Client: A lone tryptophan sits in a loop at this site, in a neighbourhood rich in charged residues. The target is 2-amino-4-hydroxy-6-hydroxymethyldihydropteridine pyrophosphokinase from Gammaproteobacteria, an enzyme of folate synthesis.

Its sequence is: MTRCYIGLGSNLADPAGQLRSALDAMAEIAHTQLVESSPFYTSAPVGPGEQPDYVNAVAALDTDLSPEALLDALQSIENVHGRERTVRWGARTLDLDVLLFGNQTLETDRLSVPHPRIPERNFVLVPLADVAPDLVMPDGTPLRALLDQCPANRLHRL

The starting minibinder, 85 residues long, is: MSERERRLRAVFEENLEEFREFARERLKDLGTAEAVIDRILEESLRTVIEKMPHLELDDDNQRFNRLLKIIEHNLDRYILEKRRQ

Here is the predicted structure of the unmutated complex.
């Protein structure tokens, strides 16, 4: 099996609920095991009775699927578990992104791994470090070095 | 032309200006010509039609959301390529 990491994001009316449902669906992907998931994070503190606008997490999977087959499964989960969308801004998206697929470097018209925005996104780097603290990127860069360059300011664990 | 392809093209055409506005905002710091934007949008439509034939898209919201995701992917690739120049 190949270790891969999936970024999860939602800004729907129940974003934490959407992420939990997505994790349950990932555990049912053929030839794949959900090994671990991070805590959920938001960019601002959430007061009593408030719902966060954006919630992010990372899942660790072990899979025998190819990168394209895994992407097909993830995209089916997005379509089935996503909320009905209005044309306004796409603000109610369940996003599932392949961050890393083993030690591979791939760039296709459907998929880029490592995901090109990993170094720029605290809401990816922090939960990725929760599930893979000793991770080294395919180019040899330690995850810790990326975290040092992009502090986790304004992330709050739910 | 299949019914799936016809529906995707219809959603693409009905929302073309919204996709252009999304692309303009995402590329705003690059001085990108409209013809480049339209090429990226057309390539994105082609990818959904040709490279994702088994993905079930049951309504126009799912079609819109899938198109937007692939557009975003291709815009991000374009930005990354421009940063390397």
């Amino acid at each position: 099996m190949t270790r891969c990491y999936i970024g999860l994001g939602s800004n729907l009316a129940d974003p934490a609920g959407q992420l939990r449902s997505a994790l349950d669906a990932m555990a049912e992907i053929a030839h794949t095991q959900l090994v671990e998931s991070s805590p959920f994070y938001t960019s601002a503190p959430v007061g009593p009775g408030e719902q966060p606008d954006y919630v992010n997490a990372v899942a660790a999977l072990d899979t025998d699927l190819s990168p394209e087959a895994l992407l097909d499964a993830l995209q089916s989960i997005e379509n089935v578990h996503g909320r009905e969308r209005t044309v306004r801004w796409g603000a109610r998206t369940l996003d599932l992104d392949v961050l890393l697929f083993g030690n591979q470097t791939l760039e296709t018209d459907r998929l880029s791994v490592p995901h090109p925005r990993i170094p720029e996104r605290n809401f990816v780097l922090v939960p990725l470090a929760d599930v893979a603290p000793d991770l080294v990127m395919p180019d040899g860069t330690p995850l810790r070095a990326l975290l040092d360059q992009c502090p986790a300011n304004r992330l709050h664990r739910l | 032309m299949s019914e799936r392809e016809r529906r995707l093209r219809a959603v693409f055409e009905e929302n073309l200006e919204e996709f252009r506005e999304f692309a303009r905002e995402r590329l705003k710091d690059l001085g990108t010509a409209e013809a480049v934007i339209d090429r990226i949008l057309e390539e994105s439509l082609r990818t959904v039609i040709e490279k994702m034939p088994h993905l079930e898209l049951d309504d126009d919201n799912q079609r819109f959301n899938r198109l937007l995701k692939i557009i975003e992917h291709n815009l991000d690739r374009y930005i990354l390529e421009k940063r390397r120049q």

Consultant: The structures, and every verdict on whether a mutation helps, harms or leaves binding alone, are computed rather than measured. Each mutant is compared with the reference, the best design so far.

Client: Take R66→Q, in the binder's third helix. The arginine forms a salt bridge with target E78 and hydrogen bonds to N79 and the backbone of Q75.

Consultant: Predicted binding is about the same, so the reference stands. Glutamine only grazes Q75 and N79. Contacts shift elsewhere, including a new hydrogen bond from binder N65 to target T86, which may compensate.

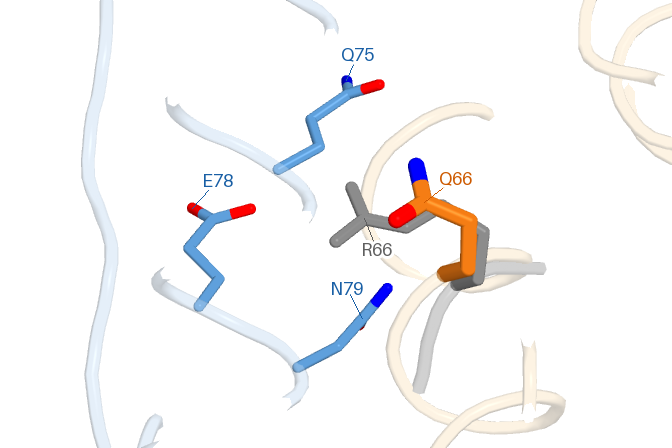
R66→Q beside target Q75, E78 and N79, with the old side chain gray, the new one orange and target residues blue. Here and below, any dashes link polar atoms that lie close in one sampled model; the description keeps to bonds found in a majority of the models.

Client: What about K69→L, on the same helix? The lysine pairs with three target acids, E78, D95 and D97.

Consultant: That is a large predicted loss, and it is dropped. The mutant has no reliable placement on the target. Leucine probably leaves the clustered carboxylates without a positive partner.

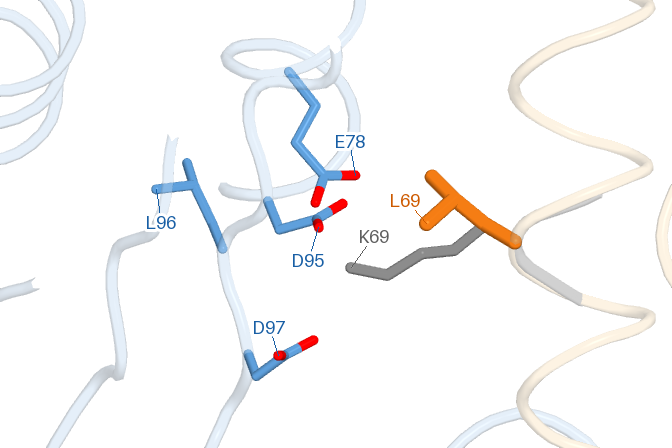
K69→L laid onto the reference pose, with target E78, D95, L96 and D97.

Client: Further along, D76 lies against target R117 and forms a salt bridge with it. What does D76→Q do?

Consultant: It is predicted to bind worse, so aspartate stays. The pose is too uncertain to read contacts from, but a neutral amide is presumably a poorer partner for arginine.

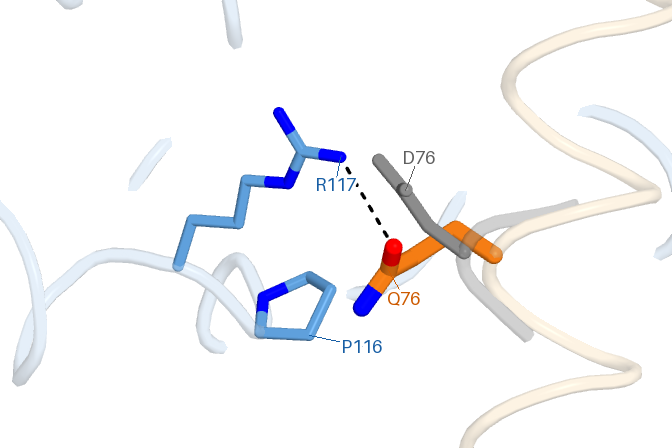
D76→Q with target P116 and R117.

Client: And E18→P, in the first helix? The glutamate brushes target V87, R88 and W89.

Consultant: The prediction hardly moves, and the mutation is not kept. Proline still skims W89. It often strains helices, but here there seems to be little contact to lose.

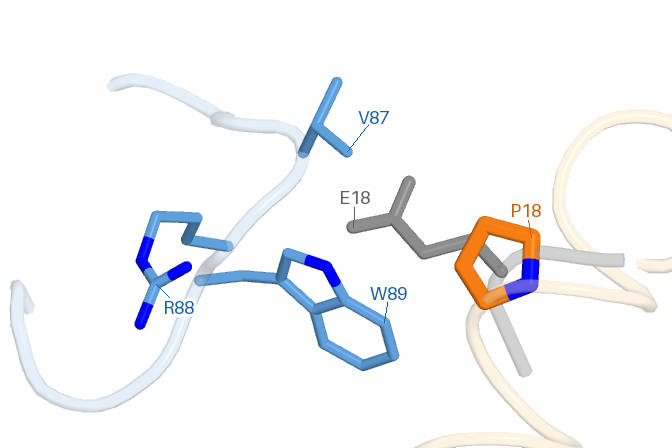
E18→P with target V87, R88 and W89.

Client: Binder R83, near the end of the third helix, pairs with target E120. How does R83→L fare?

Consultant: Predicted binding is essentially unchanged, as is the reference. Leucine makes no lasting contact, while binder N65 gains a hydrogen bond to target T86. The salt bridge appears dispensable in this design.

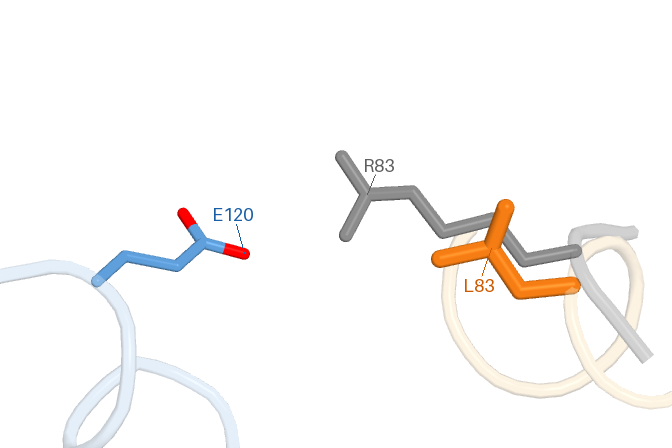
Binder R83→L with target E120.

Client: What of R63→F, at a third-helix position with no persistent target contact?

Consultant: There is no appreciable predicted change, so it is set aside. Binder D59 picks up a salt bridge with target R83, but the phenylalanine itself finds nothing to rest against.

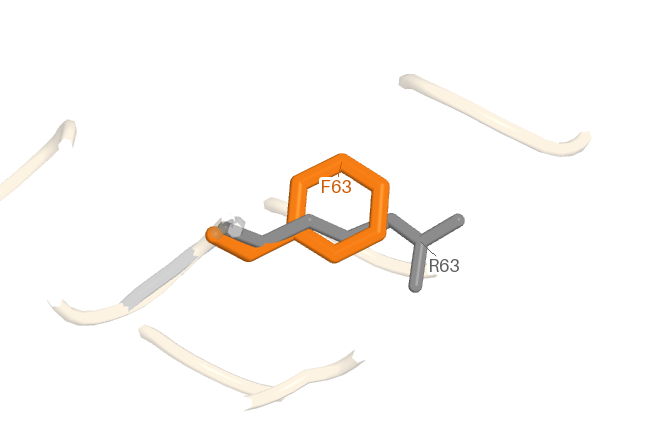
R63→F, with no target residue near enough to draw.

Client: M52, in the loop after the binder's second helix, rests on target R110. What happens with M52→G?

Consultant: It brings a large predicted gain and becomes the reference. Glycine scarcely reaches R110, but binder I70 now packs there, and binder R66 packs against target E78. The loop's contacts with target N79 disappear. Removing bulk, or freeing the backbone, may let the third helix settle more closely.

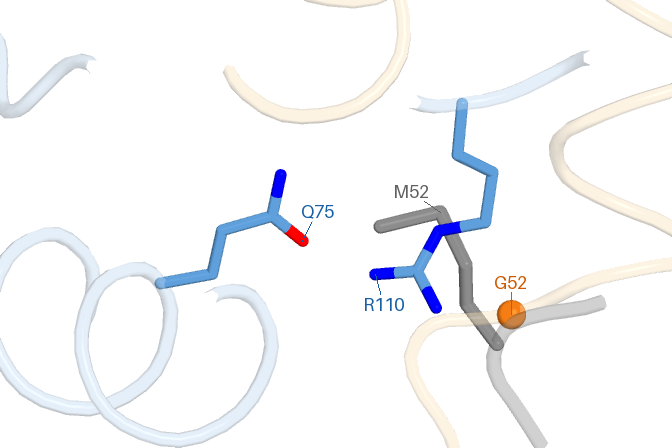
M52→G with target Q75 and R110.

Client: What about R66→Q with G52 in place? The arginine now lies against target Q75 and E78, keeping its salt bridge to E78 and hydrogen bond to N79.

Consultant: This time predicted binding is much weaker, and arginine stays. Glutamine holds no steady contact, while binder N15, E18 and F64 meet target R85. The adjusted interface seems to depend more on arginine's reach and charge, so tolerance in one design need not transfer to another.

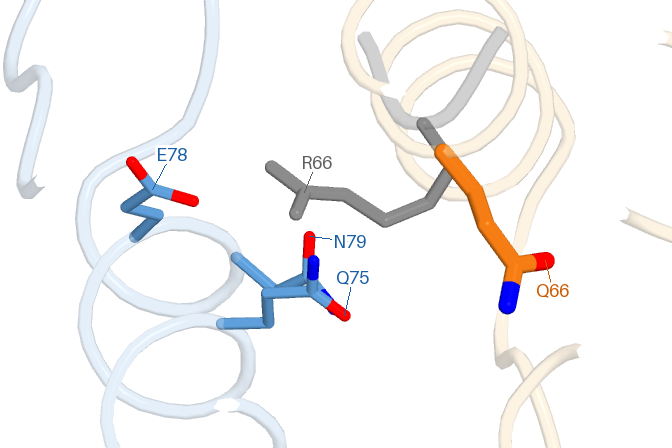
R66→Q in the G52 design, with target Q75, E78 and N79.

Client: In the reference, binder D58, a loop residue, has a salt bridge to target R83. What does D58→Y do?

Consultant: It is predicted to bind better and joins G52 in the reference. Tyrosine has no stable target contact, so the benefit is probably indirect. Binder L55 gains packing on target D72, N61 on target R85 and R66 on target N79, although binder Q62 loses a hydrogen bond.

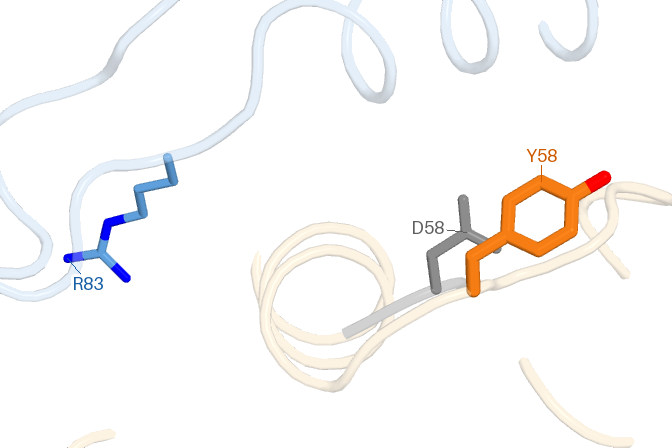
D58→Y with target R83.

Client: Binder R83 still pairs with target E120. What about R83→H?

Consultant: The predicted loss is large, and it is rejected. Histidine does not engage E120, and binder N61 and R66 lose contacts too. Leucine gives up the same bridge harmlessly in the starting design, so the cause could be the changed background or histidine itself.

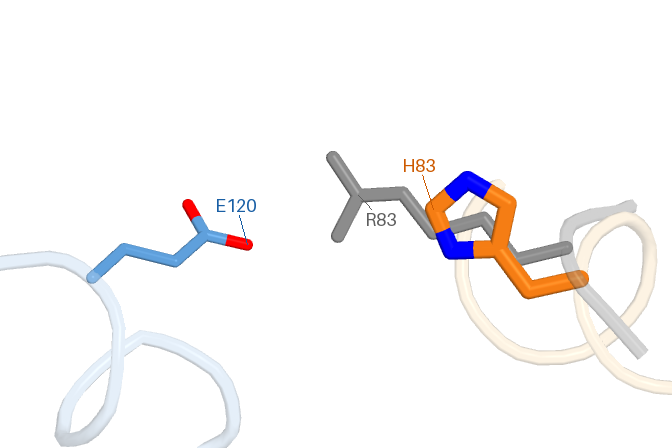
Binder R83→H with target E120.

Client: F64, on the third helix, only grazes target R85. Does F64→Y change anything?

Consultant: Predicted binding is weaker, so phenylalanine remains. Tyrosine packs against target R83 and G90, but binder R66 no longer packs on target N79. Accommodating the hydroxyl may nudge the helix out of position.

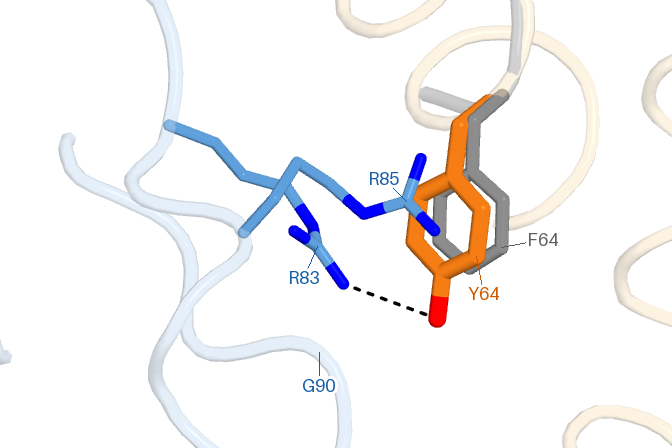
F64→Y with target R83, R85 and G90.

Client: How about P53→V, beside the glycine? The proline lightly touches target D72, Q75 and R110.

Consultant: That mutant is predicted to bind far worse and is discarded. Valine makes no sustained contact, binder L55 leaves target S76, and binder R66 rearranges its contacts. Proline's rigid ring probably shapes the loop for its neighbours.

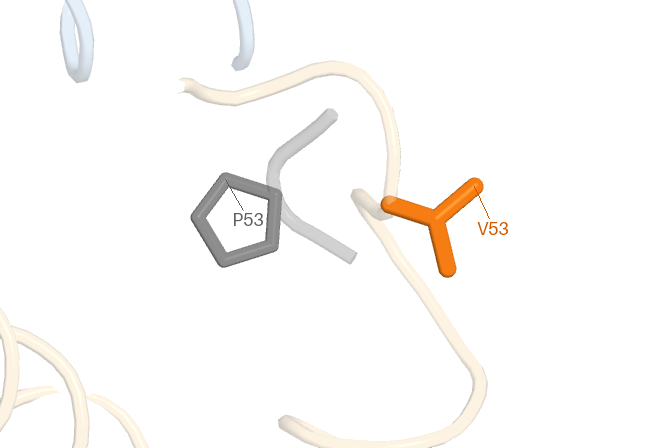
P53→V, with the old binder laid onto the new pose and no target residue near enough to draw.

Client: Q62, early in the third helix, sits against target N79. What follows from Q62→E?

Consultant: A large predicted loss follows, and glutamine is retained. Glutamate still meets N79, but binder L55 comes away from target D72 and S76, and binder N61 loses its hydrogen bond to the backbone of target R83. The shapes are similar, so a negative charge near this acid-bearing target helix is the likely trouble.

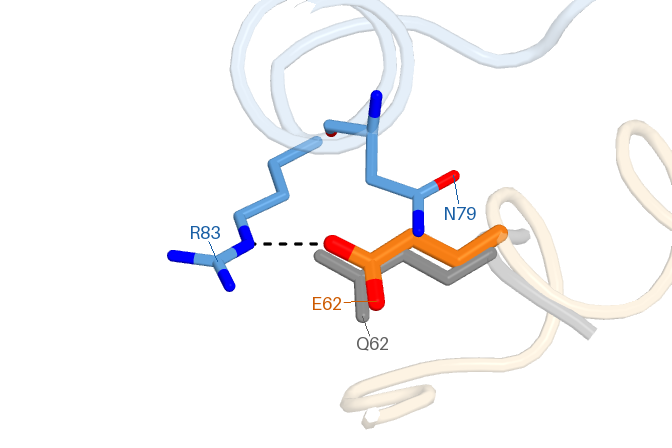
Q62→E with target N79 and R83.

Client: R26, in the first helix, is close to two like charges, target R117 and R121. What about R26→M?

Consultant: Predicted binding holds level, and the reference is unaltered. Methionine just brushes R117, and binder R66 loses its packing on target N79. Any repulsion relieved seems small or offset.

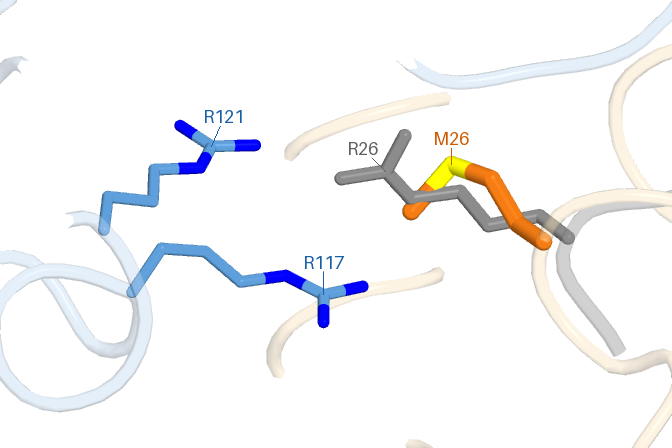
R26→M with target R117 and R121.

Client: And F22→Y, where the first helix packs against the target's tryptophan, W89?

Consultant: It makes little predicted difference and is not adopted. Tyrosine keeps the packing, suggesting that either ring serves, although binder E72 loses its salt bridge with target R117.

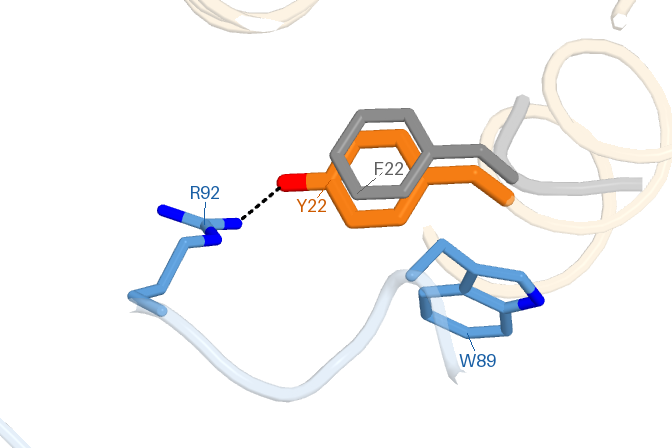
F22→Y with target W89 and R92.

Client: Loop residue L55 lies across target D72, Q75 and S76. How does L55→N compare?

Consultant: Predicted binding is far weaker, so leucine stays. Asparagine finds no lasting contact, and binder R66 loses its salt bridge to target E78. Although these target residues are polar, their helix apparently offers a surface that a nonpolar side chain covers better.

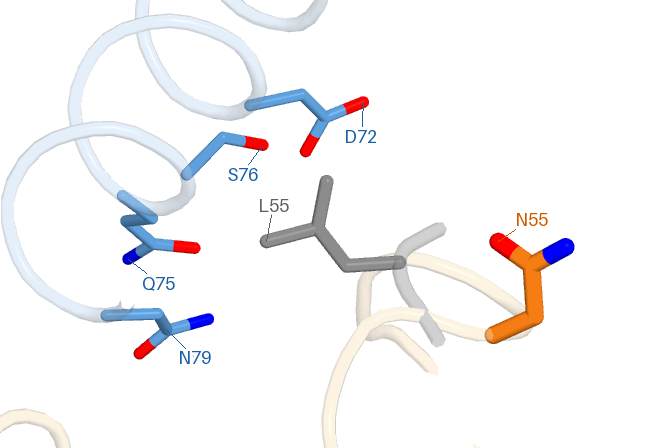
L55→N with target D72, Q75, S76 and N79.

Client: L80, late in the third helix, has no steady target contact. What does L80→D do?

Consultant: It is predicted to bind worse and is left out. Aspartate forms a salt bridge with target R117, but binder E72 loses its own, and binder R83 now lies near that like-charged arginine. The new pair seems to replace an existing one rather than add to it.

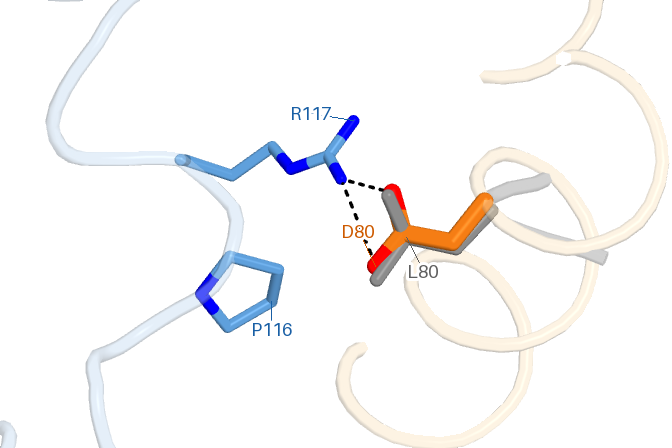
L80→D with target P116 and R117.

Client: Which design is best overall?

Consultant: It is M52→G/D58→Y, with a confidently modelled interface and much stronger predicted binding than the start.

Its sequence is: MSERERRLRAVFEENLEEFREFARERLKDLGTAEAVIDRILEESLRTVIEKGPHLELYDDNQRFNRLLKIIEHNLDRYILEKRRQ

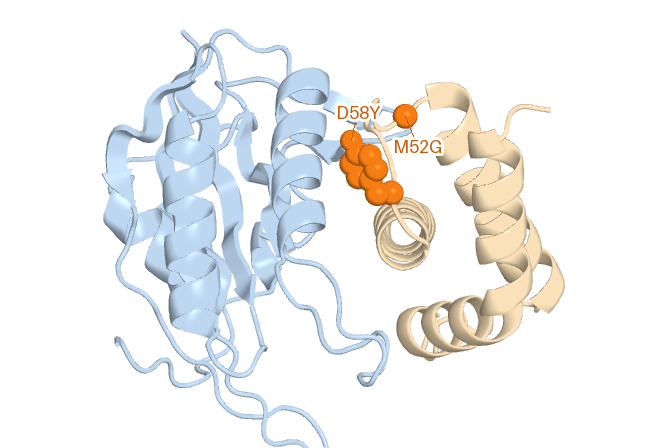
The whole final complex, target pale blue and binder pale orange, with the side chains changed from the start as orange spheres.

Client: So what does this target want from a binder?

Consultant: The predictions favor matched charges along the third helix: K69 facing target E78, D95 and D97, and an acid at 76 facing target R117. In the improved designs they also favor R66 against target Q75, E78 and N79, and arginine over histidine at binder position 83, opposite target E120. Binder H73 contacts target residues T108 through S112, though no mutant tests it.

In the loop, they favor glycine at 52, proline at 53, nonpolar leucine at 55 and tyrosine over aspartate at 58. Either phenylalanine or tyrosine at 22 suits target W89. They disfavor a negative charge at 62, a hydroxyl on F64 and an extra acid at 80. A new contact is no guarantee of a predicted gain when it comes at the expense of existing ones.